Mutational analysis of a minibinder against a Chloroflexota response regulator

The target was a DNA-binding response regulator from a Chloroflexota bacterium.

Target sequence: MNPSSILLVEDHAGFAKALLNMLNHNPRLNVVAVAETAEQALEQLREMKVDLVLVDFSLPDMTGLNLLERLRDEHPRLQCAILSGYLLPQHAQRALEVGARGYLIKDNPAGILTGIERILKGEIYISDELRDAGFSGPIGGLT

Starting binder sequence: SVEEELDELEGMSADEIREFIRTRAASREGMRRYVYALIIYAEMLAARGKGSAALVELLKELVRQ

All structures and binding outcomes described here were computed, and none was measured.

1. The first variant applied R33Q+I40M+Y41F+E43D to helix 3 of the starting binder, the initial parent. R33 formed salt bridges with target E10, D11 and D56 and lay against H12, close to the like-charged K106. Binder I40 sat among target F15, A18, L19, M22 and P109, Y41 touched target A18 and hydrogen-bonded to N21, and E43 rested on target P109. The variant was a poorer predicted binder and was dropped. Q33 traded the salt bridges for a hydrogen bond to target K106, and F41 lost the bond to target N21, while M40 and D43 kept the same partners. No single mutation could be blamed.

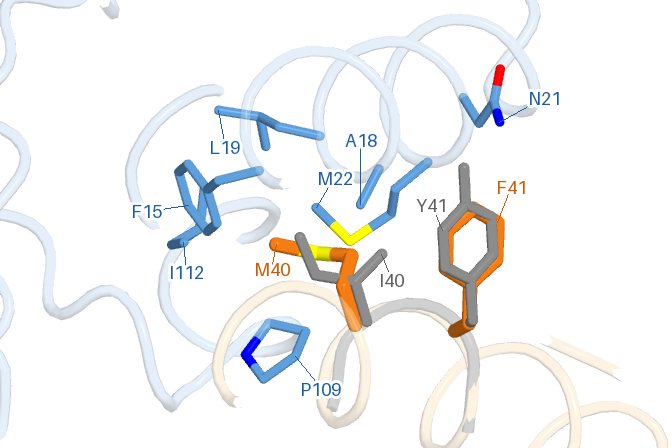
I40M and Y41F near target F15, A18, N21 and M22, with old side chains in gray, new ones in orange and target residues in blue. Throughout, dashed lines are the polar contacts of just the one model drawn; the text counts only contacts that most of the models share.

2. R33F+Y41F+E43Q+M44I changed the binder residues facing the target's acidic cluster (E10, D11 and D56), N21, P109 and M22, respectively. The combination was expected to hurt greatly. The binder could not be placed reliably on the target, so no new contacts could be read. A phenyl ring among charged groups was one plausible cost.

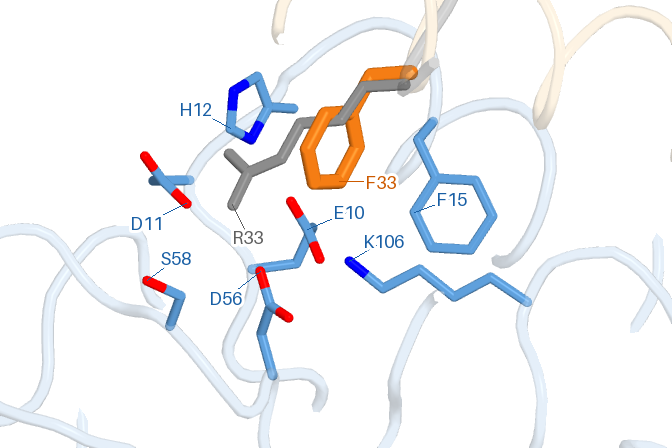
R33F with target E10, D11, H12, D56 and K106.

3. R33S alone replaced the arginine that reached into the acidic cluster beside target K106. This variant was a better predicted binder and became the parent. S33 kept only the contact with target H12. The salt bridges were apparently worth less than they looked, perhaps because confining a long, charged side chain next to a lysine cost more than they returned.

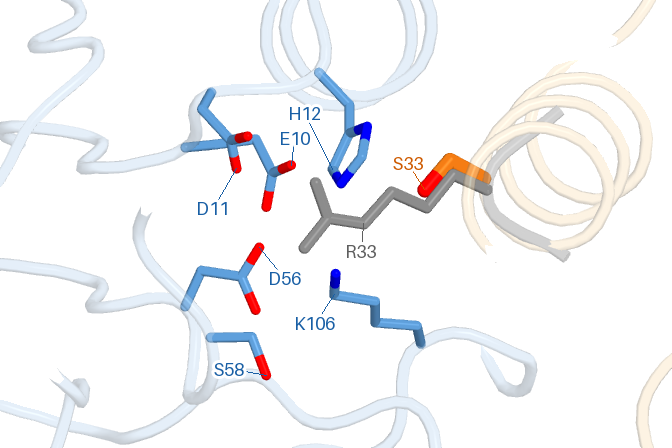
R33S beside target E10, D11, H12, D56 and K106.

4. A26S+V35T introduced hydroxyl groups at a loop position and a helix 3 position, neither in lasting contact with the target. The pair was expected to help, and both mutations were carried forward. S26 and T35 made no stable contact either, so the interface did not explain the gain.

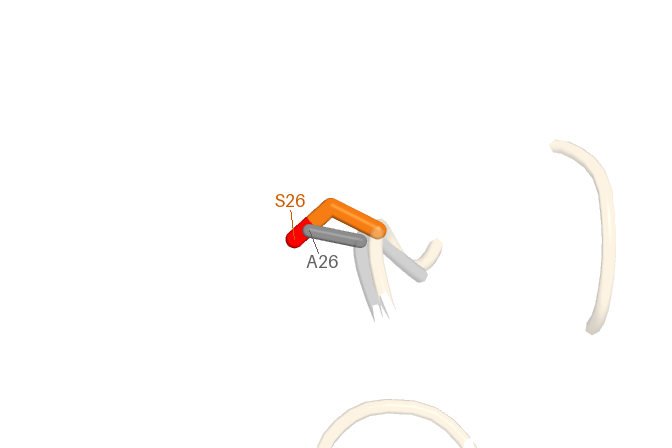
A26S, with no target residue near enough to be drawn.

5. I39T+M44E altered two hydrophobic residues of helix 3: I39 lay against target D107 and P109, and M44 against target M22. The result was a far poorer predicted binder, and the parent was retained. No dependable bound structure emerged. Placing a charge beside the nonpolar target M22 may have been costly, although M44E was not tested alone.

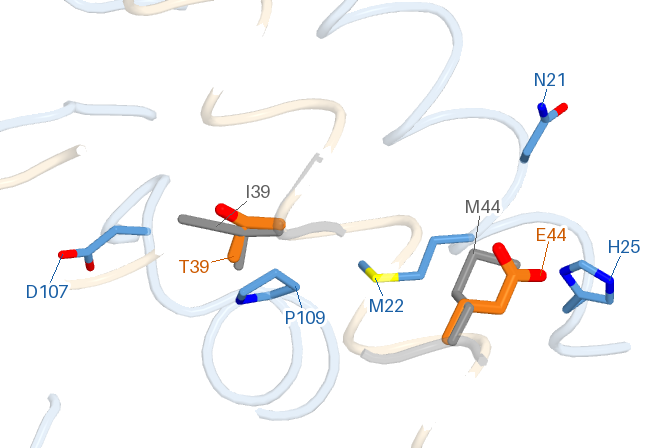
I39T and M44E with target N21, M22, H25, D107 and P109.

6. In E29D+Y41E+E43Q+V63I, the replaced E29 and V63 had only grazed target Y86 and D107, respectively, while Y41 engaged target A18 and N21, and E43 met target P109. These mutations were expected to hurt and were not kept. D29 had no lasting contact, and E41 still touched target A18 but lost the hydrogen bond to N21. Q43 and I63 preserved the old contacts, and binder M44 gained one with target H25. As in variant 1, losing the tyrosine's hydrogen bond may have contributed.

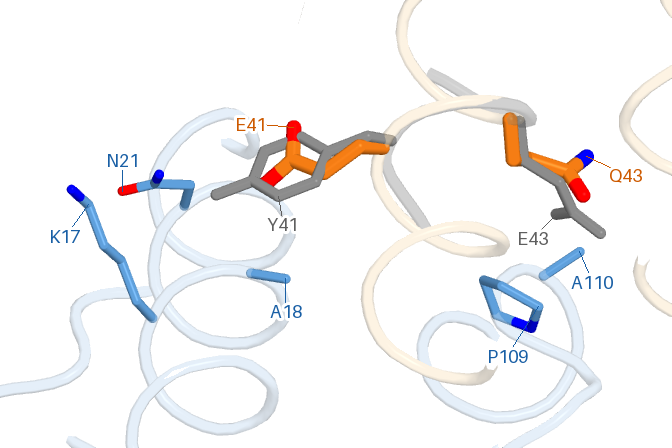
Y41E and E43Q near target K17, A18, N21 and P109.

7. Y34M+I40W changed a tyrosine that brushed target H12 and the isoleucine seated in the hydrophobic patch of target F15, A18, L19, M22 and P109. The variant was a much poorer predicted binder and was discarded. Its position on the target was uncertain. Tryptophan may have been too bulky for a site that accommodated isoleucine, though an effect of Y34M could not be excluded.

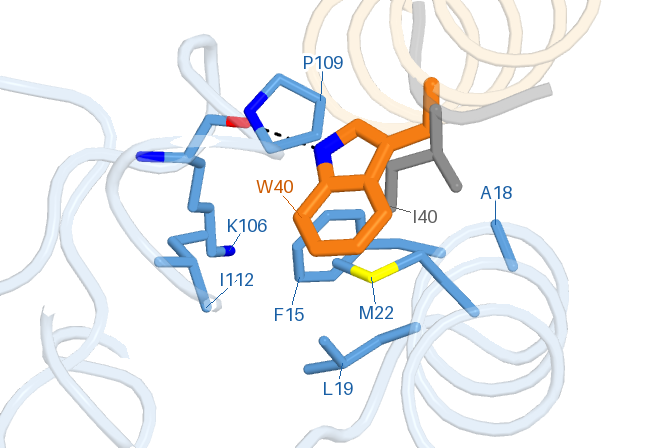
I40W among target F15, A18, L19, M22 and P109.

8. Y36G+I39R changed neighboring turns of helix 3. Y36 lay against target F15, G85, K106 and D107 and hydrogen-bonded to the G85 backbone, while I39 covered target D107 and P109. The pair was expected to hurt severely, and the parent stood. G36 made only glancing contacts, whereas R39 kept the old partners and added a hydrogen bond to the target D107 backbone. A salt bridge to D107 passed from binder R64 to R32. The new polar contacts probably could not make up for the missing ring, and glycine may also have weakened the helix.

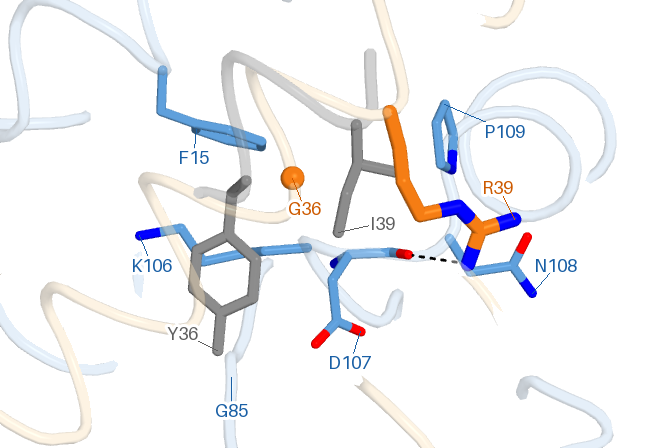
Y36G and I39R with target F15, G85, K106, D107 and P109.

9. The next variant was R32M+S33D+Y34W+R64K. In the parent, R32 hydrogen-bonded to target Y86 and the G85 backbone, S33 and more faintly Y34 touched target H12, and R64 formed a salt bridge with target D107. This was a far poorer predicted binder and was set aside. M32 lost steady contact, and K64 only skimmed target D107. W34 lay against target H12 and G14, while D33 paired with target K106 but sat near the like-charged E10 and D56. Both this repulsion and the lost arginine interactions were plausible causes.

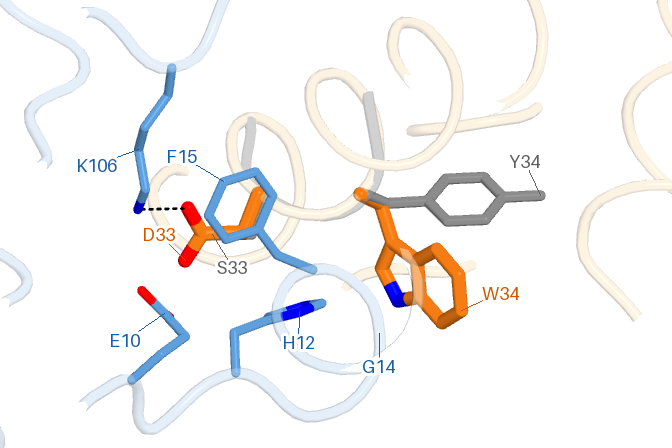
S33D and Y34W near target E10, H12, G14 and K106.

10. Y36Q alone replaced the tyrosine that contacted target F15, G85, K106 and D107. The mutation was expected to hurt greatly and was rejected. Q36 still reached target F15 and K106, but no longer touched G85 or D107 or made the backbone hydrogen bond. This isolated position 36 as important, probably because a broad, rigid ring filled the site in a way that a flexible amide side chain could not.

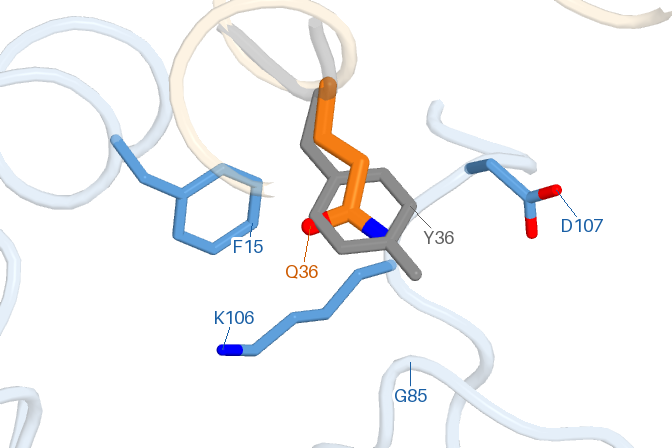
Y36Q with target F15, G85, K106 and D107.

11. E5D+M31A+Y36E+K60R changed the same tyrosine, two residues without lasting target contact, and K60 of helix 4, which lightly touched target D107 and N108. The variant was a poorer predicted binder, leaving the parent unchanged. Like Q36, E36 reached only target F15 and K106. R60 formed salt bridges with target D107 and E129, bonded to the D107 backbone and lay against N108. Binder R64 also paired with target E129, and M44 met target H25. These additions may explain why the setback was smaller than with Y36Q.

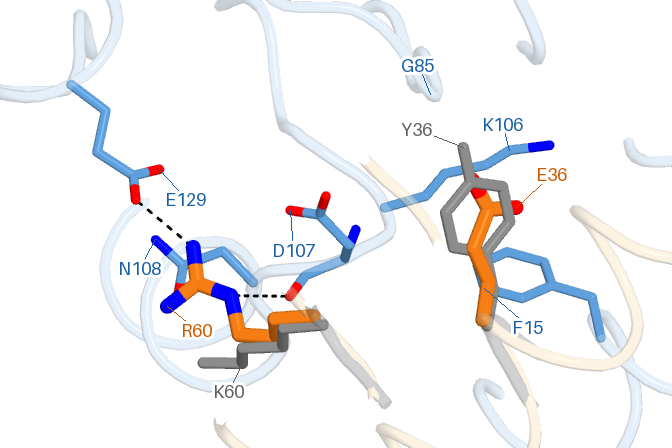
Y36E and K60R near target F15, K106, D107, N108 and E129.

12. A37E+I39P replaced an alanine that just reached target G14, F15 and A18, and the isoleucine on target D107 and P109. Together they were expected to hurt badly, and neither was kept. The binder shifted on the target. E37 met target G14 and hydrogen-bonded to the F15 backbone, P39 kept the old partners, and binder V2 and E43 gained contacts. However, R32 lost its bond to target G85, S33 left target H12, and Y41 left target A18. A larger residue at the close-fitting position 37, a helix-distorting proline, or both could have forced the shift.

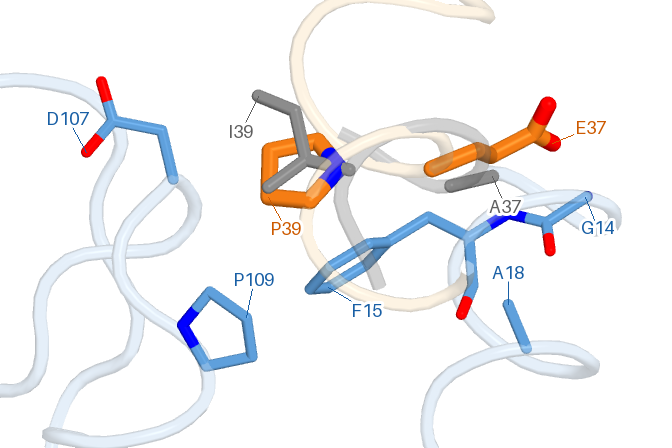
A37E and I39P with target G14, F15, A18, D107 and P109.

13. K60R was tested alone, replacing the lysine that grazed target D107 and N108. Predicted binding was essentially unchanged, and the parent was retained. R60 lay against target D107 and hydrogen-bonded to its backbone, and binder R64 gained a salt bridge with target E129. The R60 salt bridges of variant 11 did not appear. The added polar contacts may have done little more than replace interactions with water.

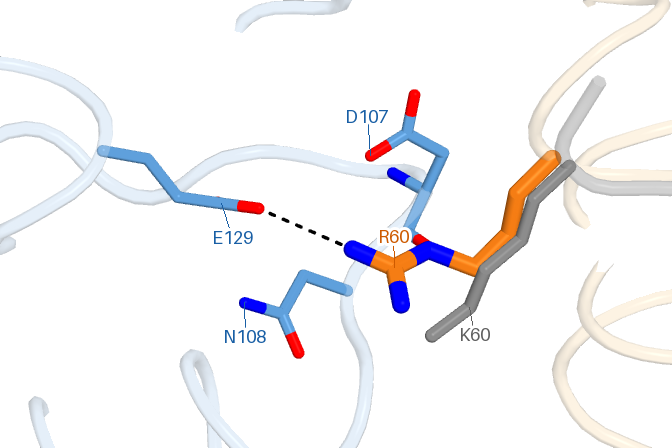
K60R beside target D107, N108 and E129.

14. E29M+A37G+I40L+Y41L altered four positions along helix 3. E29 brushed target Y86, A37 brushed target G14, F15 and A18, I40 occupied the hydrophobic patch, and Y41 bonded to target N21. The variant was a much poorer predicted binder and was dropped. Without a trustworthy bound structure, contacts offered no explanation. A more flexible helix, a different side-chain shape at position 40 and the missing tyrosine hydroxyl were all possible factors.

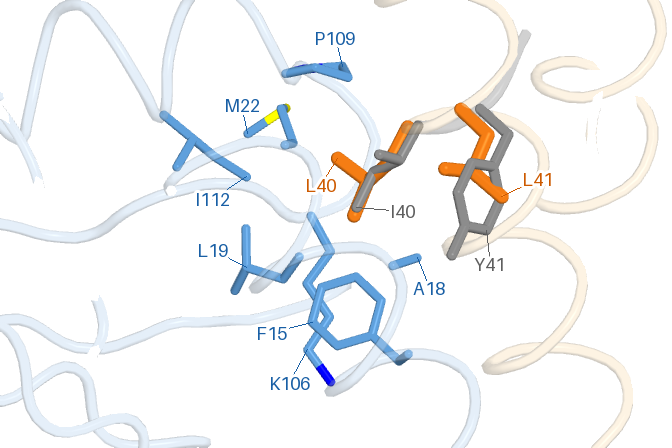
I40L and Y41L near target F15, A18, L19, N21 and M22.

15. I39T+E43Y+K60R+E61R spanned helices 3 and 4. I39 contacted target D107 and P109, E43 contacted only target P109, K60 grazed target D107 and N108, and E61 had no lasting contact. This variant was a better predicted binder and became the parent. Y43 spread across target M22, P109, A110 and L113, while T39 kept target P109. R60 made salt bridges with target D107 and E129 and bonded to the D107 backbone, binder R64 also paired with E129, and R61 made no stable contact. Since K60R alone had been neutral, the wider nonpolar coverage by Y43 was an attractive explanation, but no variant isolated it. The tolerance of T39 here also pointed toward M44E as the likelier problem in variant 5.

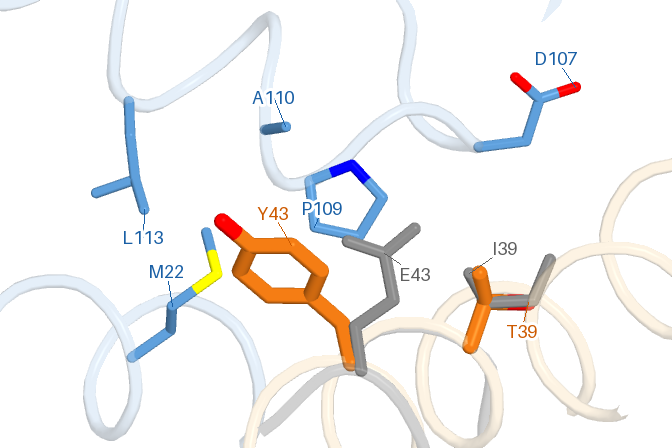
E43Y and I39T with target M22, D107, P109, A110 and L113.

16. R32I+V63K replaced the arginine that bonded to the target G85 backbone and lay against Y86, and the valine that now rested on target D107. The pair was expected to hurt greatly and was not adopted. I32 had no lasting contact, and K63 only skimmed target D107. Binder R60 lost its salt bridge to target D107, and R64 lost its bridge to target E129. As in variant 9, a nonpolar residue at position 32 could not supply the hydrogen bond, and another positive charge may have disturbed the helix 4 arginines.

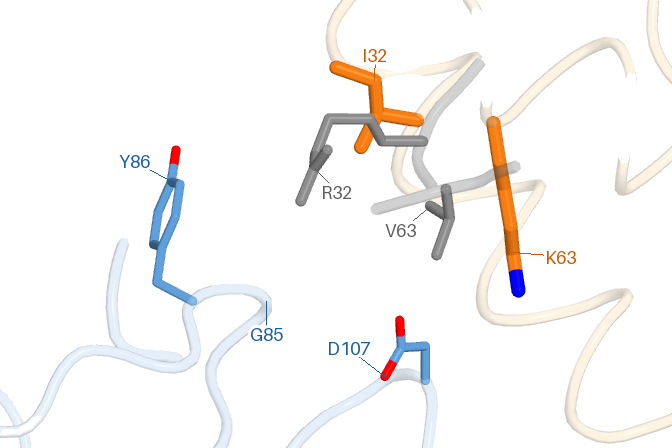
R32I and V63K near target G85, Y86 and D107.

17. A25T changed a binder loop residue with no lasting target contact. It was expected neither to help nor to hurt appreciably, and the parent was retained. T25 likewise made no stable contact, consistent with a position outside the interface.

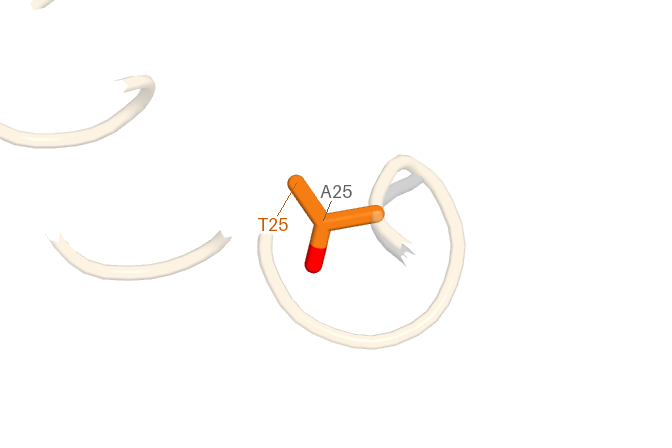
A25T, with no target residue near enough to be drawn.

The best design was variant 15, which carried A26S+R33S+V35T+I39T+E43Y+K60R+E61R relative to the start. It was a far better predicted binder than the starting design, and its interface was modelled with confidence.

Final binder sequence: SVEEELDELEGMSADEIREFIRTRASSREGMRSYTYALTIYAYMLAARGKGSAALVELLRRLVRQ

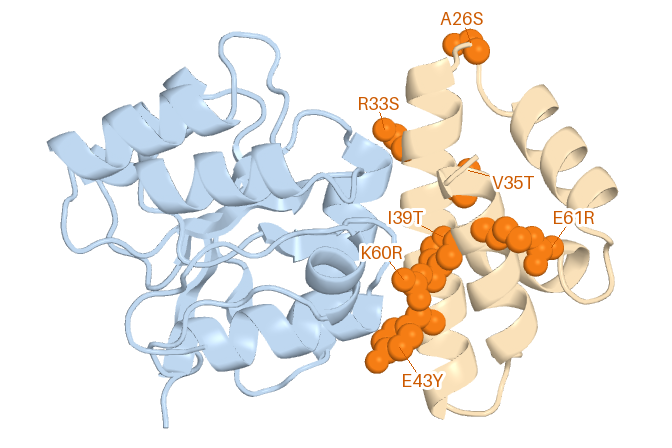
The whole final complex, with the target in pale blue, the binder in pale orange and side chains that differ from the start as orange spheres.

The predictions favored a binder that laid hydrophobic and aromatic side chains of helix 3 across the target surface around F15, M22 and P109. Tyrosine at binder position 36, against target F15, K106 and D107, had direct support from a single mutation. The best design also had isoleucine at 40 in the hydrophobic patch, tyrosine at 41 bonding to target N21, methionine at 44 on target M22, and tyrosine at 43 reaching target A110 and L113, although these positions were varied only in combinations. Position 39 accepted isoleucine or threonine against target P109.

Around this core, the predictions favored a small, neutral serine over arginine at binder position 33, where the target presented both acidic residues and K106. They also favored designs that kept arginine at 32 for target G85 and Y86, and at 64 for target D107 and E129. Arginine at 60 joined that network but brought no gain alone. The clearest change to avoid was removal of the ring at position 36. Combined mutations also argued against nonpolar residues at 32, tryptophan at 40, acidic residues at 33, 37, 41 or 44, lysine at 63, and glycine or proline within helix 3.